Scientist: The target is the endoribonuclease YoeB from Lachnospiraceae: MRNLMWQSDAWQEYLEFQSNKTMLKRINLLLKDVMRNGYDASYGKVELLKGDFTGYASIRIDQKNRIIFEADESMVVVIQCGNHYKDH

The starting nanobody, numbered sequentially along its chain, is: QVQLVESGGGLVQAGDSLRLSCAASGLASLIHVMGWFRQAPGREREFVASILKSGITNYGTDSVKGRFAISRDNAKNTMYLQMNSLKPEDTAVYYCAARGLSVFSGRPPYWGQGTQVTVSS

Here is the predicted structure of the unmutated complex.
Amino acid sequence: MRNLMWQSDAWQEYLEFQSNKTMLKRINLLLKDVMRNGYDASYGKVELLKGDFTGYASIRIDQKNRIIFEADESMVVVIQCGNHYKDH
Amino acid sequence: QVQLVESGGGLVQAGDSLRLSCAASGLASLIHVMGWFRQAPGREREFVASILKSGITNYGTDSVKGRFAISRDNAKNTMYLQMNSLKPEDTAVYYCAARGLSVFSGRPPYWGQGTQVTVSS
């Protein structure tokens, strides 16, 4: 099982879910799956990102919310945990 | 630091194959992901393919996925792009890129100088 590392912004987003037990349980389930399986995680829809985000993957929490991460053999780095876009 | 050197470009006929190589040197053991991008004159740089140290691959379009294959030899710190069934629209400068894990924030991605691929009809 990989170590879990948080970028600070992702950690702050994660903390905002502490009052939503259902969502927090799903996020924790997805993180456990990613820590075990990396990019092969199966509990959410893992999508490899392209272009400027090459090397990152997205895993779906729900329709609005994603975990964005990357992983190697030893660690998972979470760079986003929540609302997925910032498109502009 | 990391230096990237592409090779294997050239002029070929439509339908031919080429194999591009990208050799990484310096602190190459820190590389997490390597990839190929291409740029034709007057167009934006386009993502072609990527490969993680683990061997997981990704491709820019379905047309590329069916014809191009990315691979990586971690012992040699070298990435390859096998390009089959080449078309005139594949004509571009092909760039190698690499980066480490984002936990090392502040490190820019490294880029090669590019290799020209020209496919005549």

Colleague: Every structure and change in binding here comes from a computer model that scores predicted interfaces, not from measurement.

Scientist: How does the first candidate, Y59R+S102G+V103I, fare?

Colleague: It is predicted to bind worse than the starting design, which remains our template. In CDR2, Arg59 loses the backbone hydrogen bond that Tyr59 makes to target Lys50. In CDR3, Gly102 bonds to target Gln7 and Glu70 through its backbone alone, without serine's hydroxyl. Ile103 only grazes Gln7, whereas valine rests against target Met5 and Val77. Any of these losses could matter.

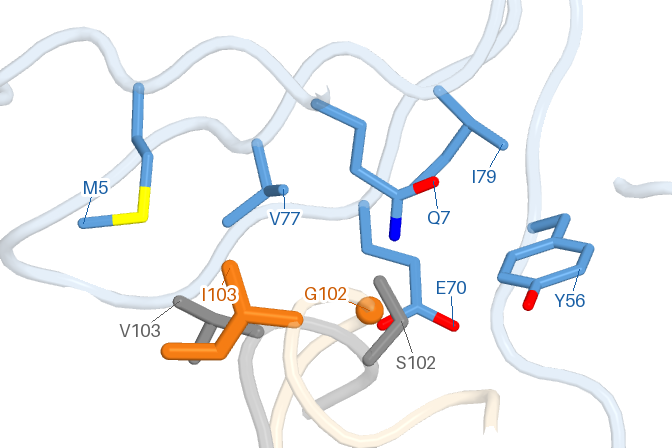
S102G and V103I near target Met5, Gln7, Glu70 and Val77, with old side chains gray, new ones orange and target residues blue. In every panel, a dashed line is a polar contact in that particular model; the text goes by what most predictions agree on, which may be fewer bonds.

Scientist: What about T57S+L101K?

Colleague: The modelled interaction gets far weaker, and no reliable binding arrangement emerges. Binder Thr57 only brushes target Leu48, but Leu101 in CDR3 lies against target Glu70, Asp72 and Met75. Lysine might seem suited to those acids, yet the site may prefer a nonpolar group.

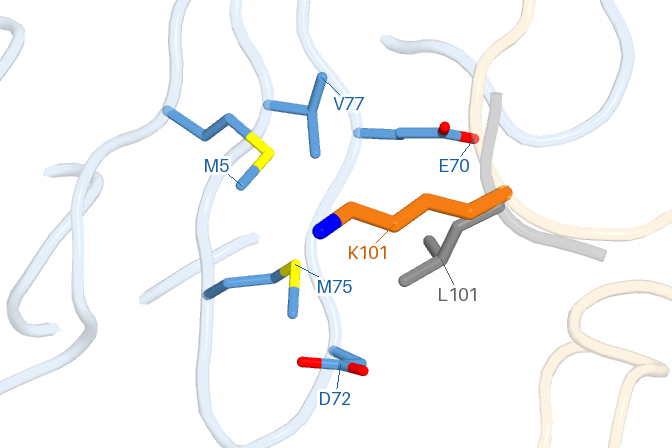
L101K laid onto the template's pose, near target Glu70, Asp72 and Met75.

Scientist: And S50I+L101I?

Colleague: That is far inferior by the score, again without a trustworthy pose. Binder Ser50 sits at the edge of target Thr54, where isoleucine could be too bulky. At binder position 101, isoleucine stays nonpolar but branches closer to the backbone than leucine. Either change could spoil the fit.

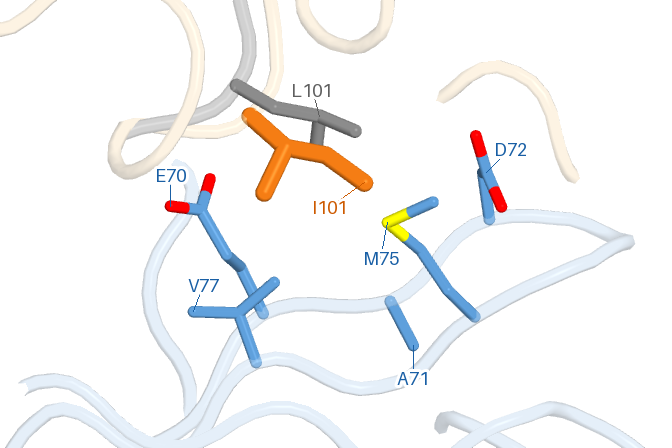
L101I beside target Glu70, Asp72, Met75 and Val77.

Scientist: What does H32M+I56S+R99H do?

Colleague: It is predicted to bind much worse, and its placement is uncertain. In the template, His32 of CDR1 hydrogen-bonds to target Tyr39, while Ile56 of CDR2 leans on the same residue. Binder Arg99 forms a salt bridge with target Glu70, bonds to the Thr54 backbone and lies against Tyr56. Histidine is shorter and mostly uncharged, so it probably cannot do all that, though the swaps around Tyr39 may cost as much.

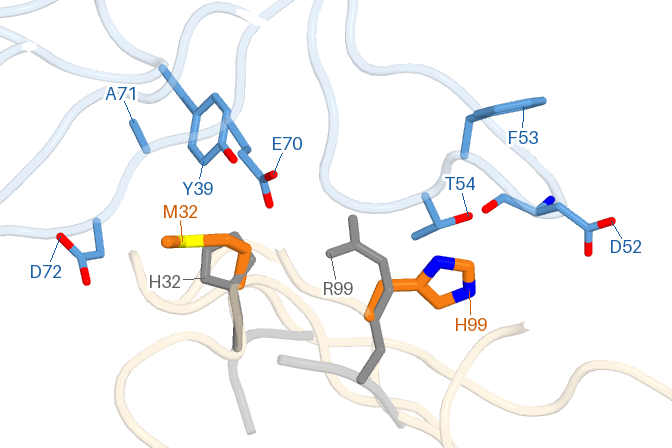
H32M and R99H with target Tyr39, Thr54 and Glu70.

Scientist: Next is V33T+L52Y+N58R.

Colleague: The modelled interaction weakens greatly, leaving no dependable pose. Binder Val33 and Leu52 normally offer nonpolar surfaces to target Gly55 and Tyr39, respectively, and Asn58 hydrogen-bonds to the backbone of target Leu49. Added polarity, added bulk or an arginine near target Lys50 could each be responsible.

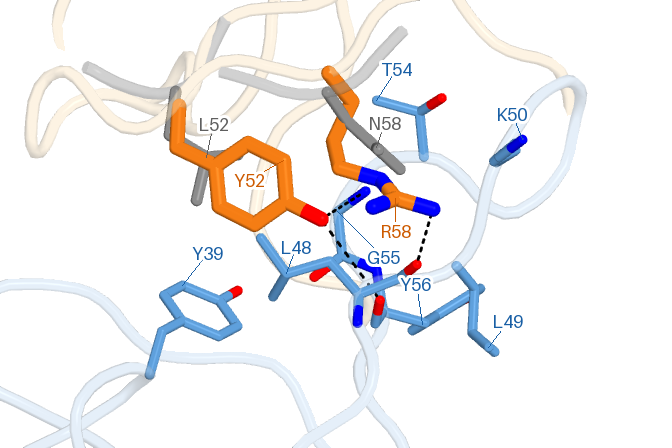
N58R and L52Y among target Tyr39, Leu48, Leu49 and Lys50.

Scientist: How about T57V+R99Q?

Colleague: This candidate is inferior by the score, and the model cannot place it with confidence. Glutamine can hydrogen-bond but lacks the charge for Arg99's salt bridge to target Glu70. Since binder Thr57 hardly meets the target, I suspect the lost arginine, although the swaps are not separated.

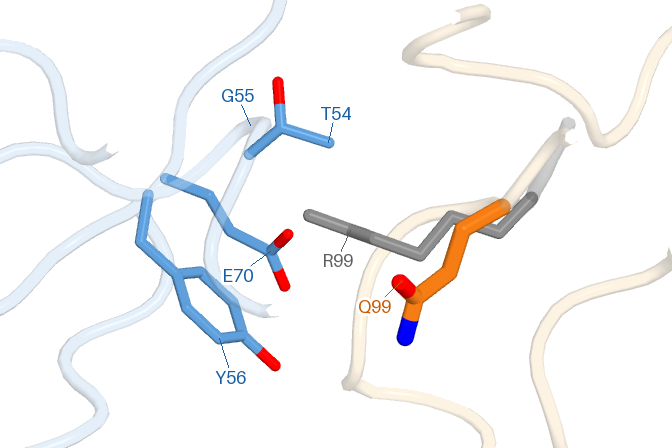
R99Q near target Thr54, Tyr56 and Glu70.

Scientist: What happens with L52M+N58Q?

Colleague: It is predicted to bind better and becomes the template. In CDR2, flexible Met52 keeps leucine's contact with target Tyr39 and also reaches Gly55. The longer Gln58 hydrogen-bonds to the backbone of target Leu48 as well as Leu49, and to Thr54. Binder Val33 and Ser50 also engage Thr54, though Gly60 loses its backbone bond to target Lys50. The pair seems to fit this loop more closely.

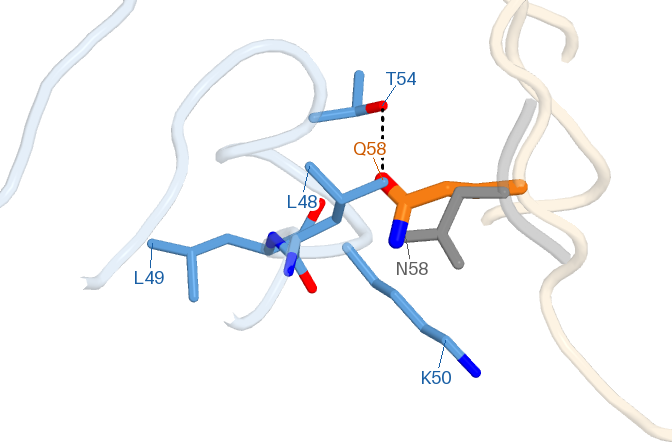
N58Q alongside target Leu48, Leu49, Lys50 and Thr54.

Scientist: From there, L101N+S102Y+V103E?

Colleague: Predicted binding is far worse, with no convincing pose. These CDR3 swaps make the nonpolar Leu101 and Val103 polar, where they face target Met75 and Val77, respectively. They also put a large ring in place of Ser102, which now hydrogen-bonds to target Tyr56 and Glu70. Crowding is plausible, as is repulsion between the new glutamate and the target's acids.

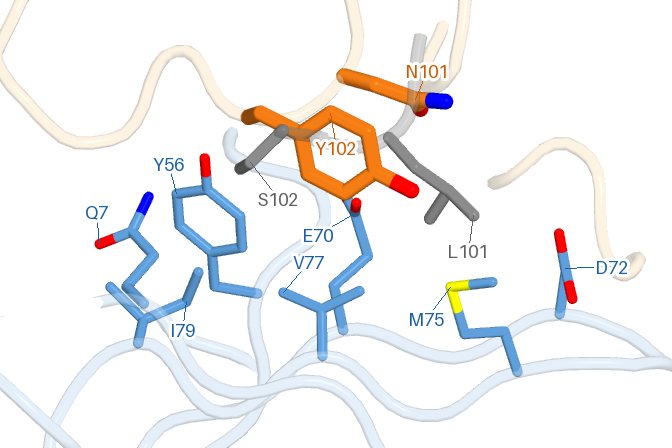
S102Y and L101N near target Tyr56, Glu70, Met75 and Val77.

Scientist: And F104E alone?

Colleague: The modelled interaction gets weaker. Phe104 in CDR3 rests on target Met75, whereas glutamate finds no lasting partner. Binder Val33 and Phe37 also trade their usual contacts for target Phe53. I infer that the nonpolar ring helps seat the nanobody, while a charged group prefers water.

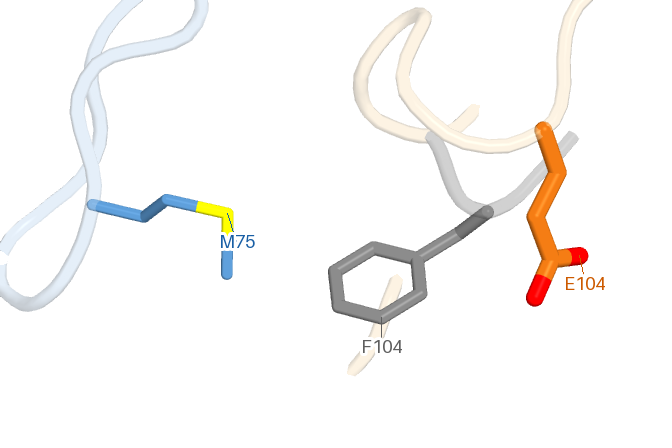
F104E next to target Met75.

Scientist: What does L101W give?

Colleague: A candidate that is inferior by the score. Tryptophan keeps leucine's contacts with target Glu70, Asp72 and Met75 and adds Ala71 and Val77, while binder Ser102 gains a backbone bond to target Gln7. The contacts don't explain the decline; touching more of the target need not mean fitting it better.

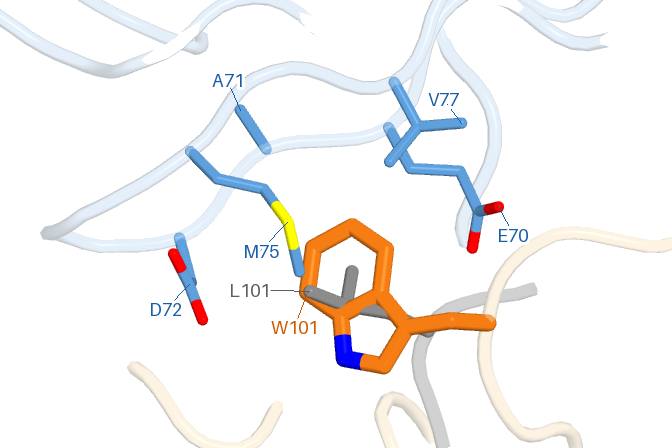
L101W against target Glu70, Ala71, Asp72, Met75 and Val77.

Scientist: How does S102A compare?

Colleague: The modelled interaction gets stronger, so this is the new template. Alanine gives up serine's side-chain bonds to target Tyr56 and Glu70, keeps the backbone bond to Glu70, and touches Val77. Binder Val103 leaves Val77, but Leu101 now reaches it and target Ala71, and Phe104 meets target Gln7. The hydroxyl is apparently dispensable, and a small methyl group may let CDR3 settle more snugly.

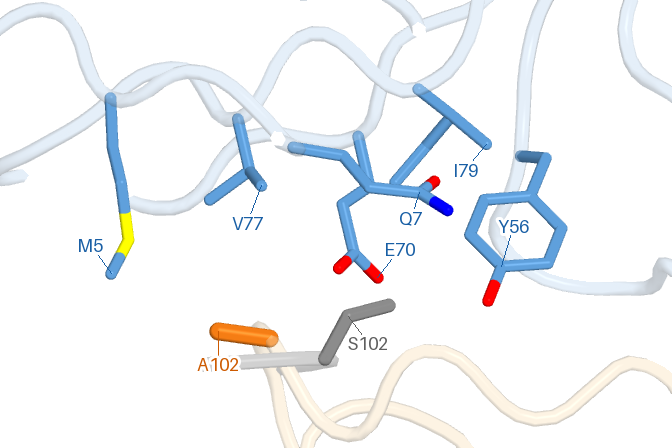
S102A among target Tyr56, Glu70 and Val77.

Scientist: Then Q58N+L101F?

Colleague: It is predicted to bind far worse. The shorter Asn58 loses the hydrogen bond to target Thr54. Phe101 retains target Glu70, Ala71 and Asp72 but misses Met75 and Val77, and binder Phe104 leaves target Gln7 and Val77. Both CDR2 and CDR3 seem less well seated here.

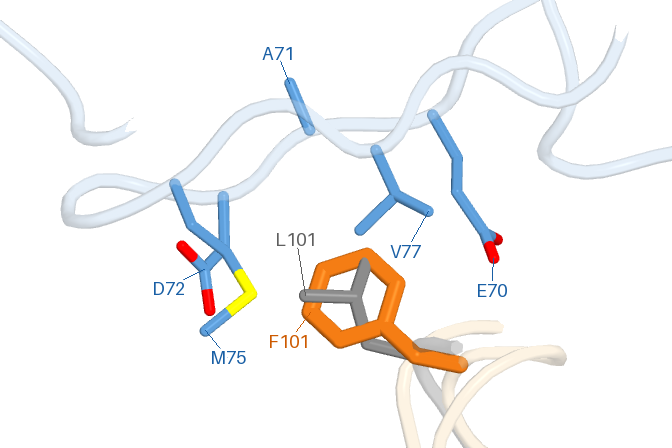
L101F near target Glu70, Ala71, Asp72, Met75 and Val77.

Scientist: What about M52L+Q58N?

Colleague: By the score, it is far inferior. This restores the original CDR2 while keeping Ala102. Leu52 no longer reaches target Gly55, and Asn58 touches target Lys50 but lacks the bond to Thr54. Binder Phe104 again loses target Gln7 and Val77, which suggests that changes in CDR2 affect how CDR3 sits.

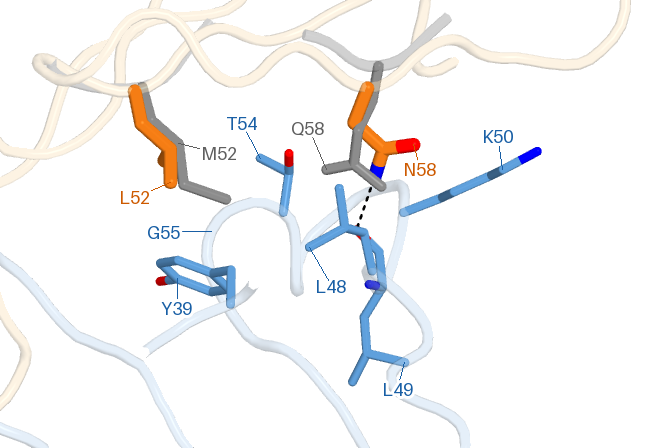
Q58N and M52L with target Tyr39, Lys50, Thr54 and Gly55.

Scientist: And Q58N+L101F+F104E?

Colleague: The modelled interaction is much weaker, and the nanobody shifts on the target. Asn58 only skims target Leu49 and Gly51, and Phe101 misses target Met75 and Val77. Glu104 holds nothing steadily, where phenylalanine covers target Gln7, Val77 and Ile79. That echoes F104E alone, but the other two swaps already fare poorly without it.

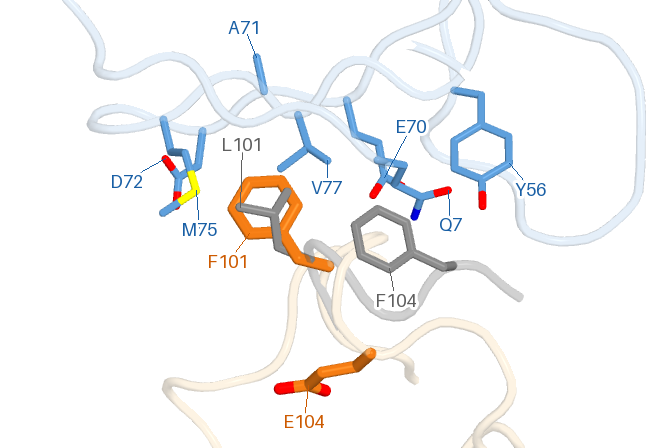
L101F and F104E near target Gln7, Glu70, Met75 and Val77.

Scientist: How does Q58N+L101F+P108L fare?

Colleague: It is predicted to bind better and takes over as the template. In CDR3, Leu108 lies against target Thr54, whereas proline touches target Asp52. Phe101 now spans target Glu70, Ala71, Asp72, Met75 and Val77. Asn58 lacks the Thr54 bond but holds the backbone of target Leu48 and Leu49. Binder Gly60 and Val103 gain backbone bonds to target Lys50 and Tyr56, respectively, though Ser50 loses target Thr54 and Ala102 loses target Val77.

Only P108L separates this from Q58N+L101F, so it makes the difference in this setting. Replacing the rigid proline may free CDR3 to seat its phenylalanine.

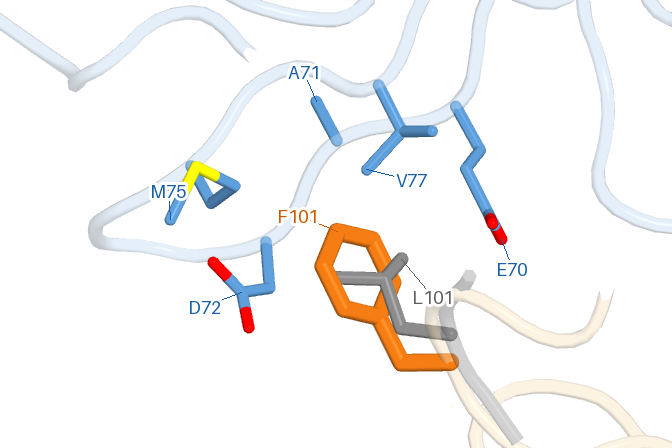
L101F beside target Glu70, Ala71, Asp72, Met75 and Val77.

Scientist: What does S50E+G106A do?

Colleague: It is far inferior by the score, and no credible pose is found. Binder Ser50 and Gly106 only just reach target Thr54 and Asp52, respectively. Glutamate may bring charge into a tight space, or alanine may restrict a bend in CDR3. Residues with little contact can still constrain the fit.

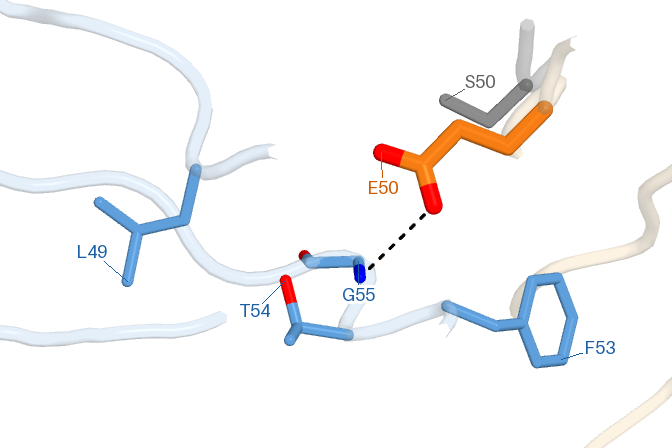
S50E near target Leu49, Phe53, Thr54 and Gly55.

Scientist: And G100E?

Colleague: Predicted binding is about the same, so the template stays. Gly100 in CDR3 scarcely meets target Glu70, and glutamate makes no persistent contact. It probably points into the solvent.

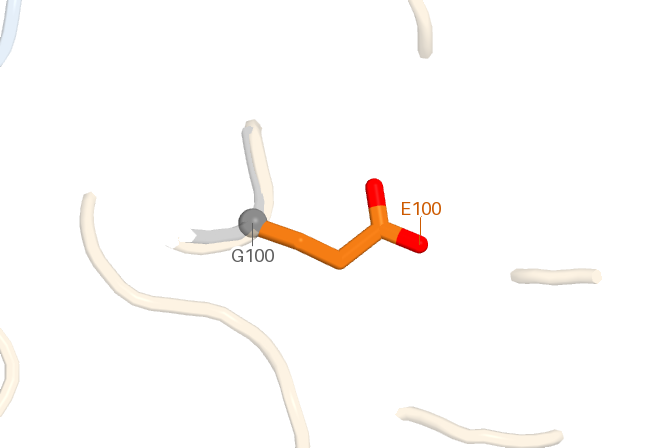
G100E, with no target residue close enough to be drawn.

Scientist: Which design is best overall?

Colleague: The one carrying L52M+L101F+S102A+P108L, with position 58 back to asparagine. It has a confidently modelled interface and is predicted to bind far better than the start. Its sequence is: QVQLVESGGGLVQAGDSLRLSCAASGLASLIHVMGWFRQAPGREREFVASIMKSGITNYGTDSVKGRFAISRDNAKNTMYLQMNSLKPEDTAVYYCAARGFAVFSGRLPYWGQGTQVTVSS

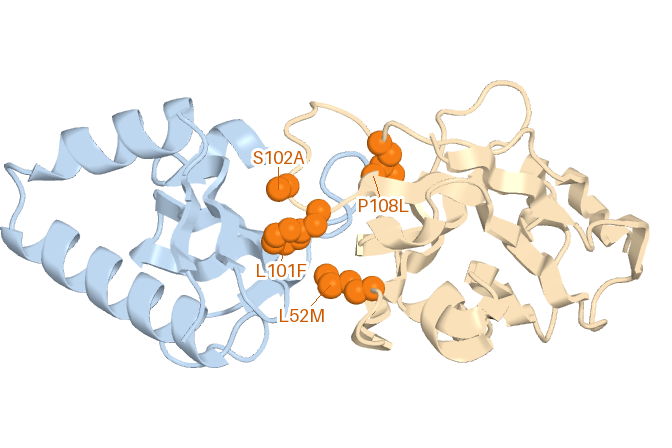
The final complex, with the target pale blue, the binder pale orange and side chains that differ from the start as orange spheres.

Scientist: So what does this target want from a binder?

Colleague: The predictions favor a nonpolar CDR3 over the target's strands around Glu70, Met75, Val77 and Ile79. That means a ring at binder position 104, a small alanine at 102 with its backbone bonded to Glu70, and leucine or phenylalanine at 101. Phe101 is favored only in the candidate that also has Leu108 against target Thr54. Beside these, binder Arg99 supplies a positive charge for Glu70.

Along the target's loops, they favor binder His32, Met52 and Ile56 around Tyr39, and an amide at binder position 58 for the Leu48 and Leu49 backbone, with the better length depending on the other swaps. Binder Val33 and the framework's Phe37 and Phe47 give nonpolar cover to the loop from target Lys50 to Gly55, while binder Tyr59 and Gly60 bond to Lys50 through their backbones.

They argue against glutamate at binder position 104 and tryptophan at 101. Less firmly, since those swaps come in groups, they disfavor replacing Arg99, enlarging Ser50, or putting polar or charged side chains at 101 and 103.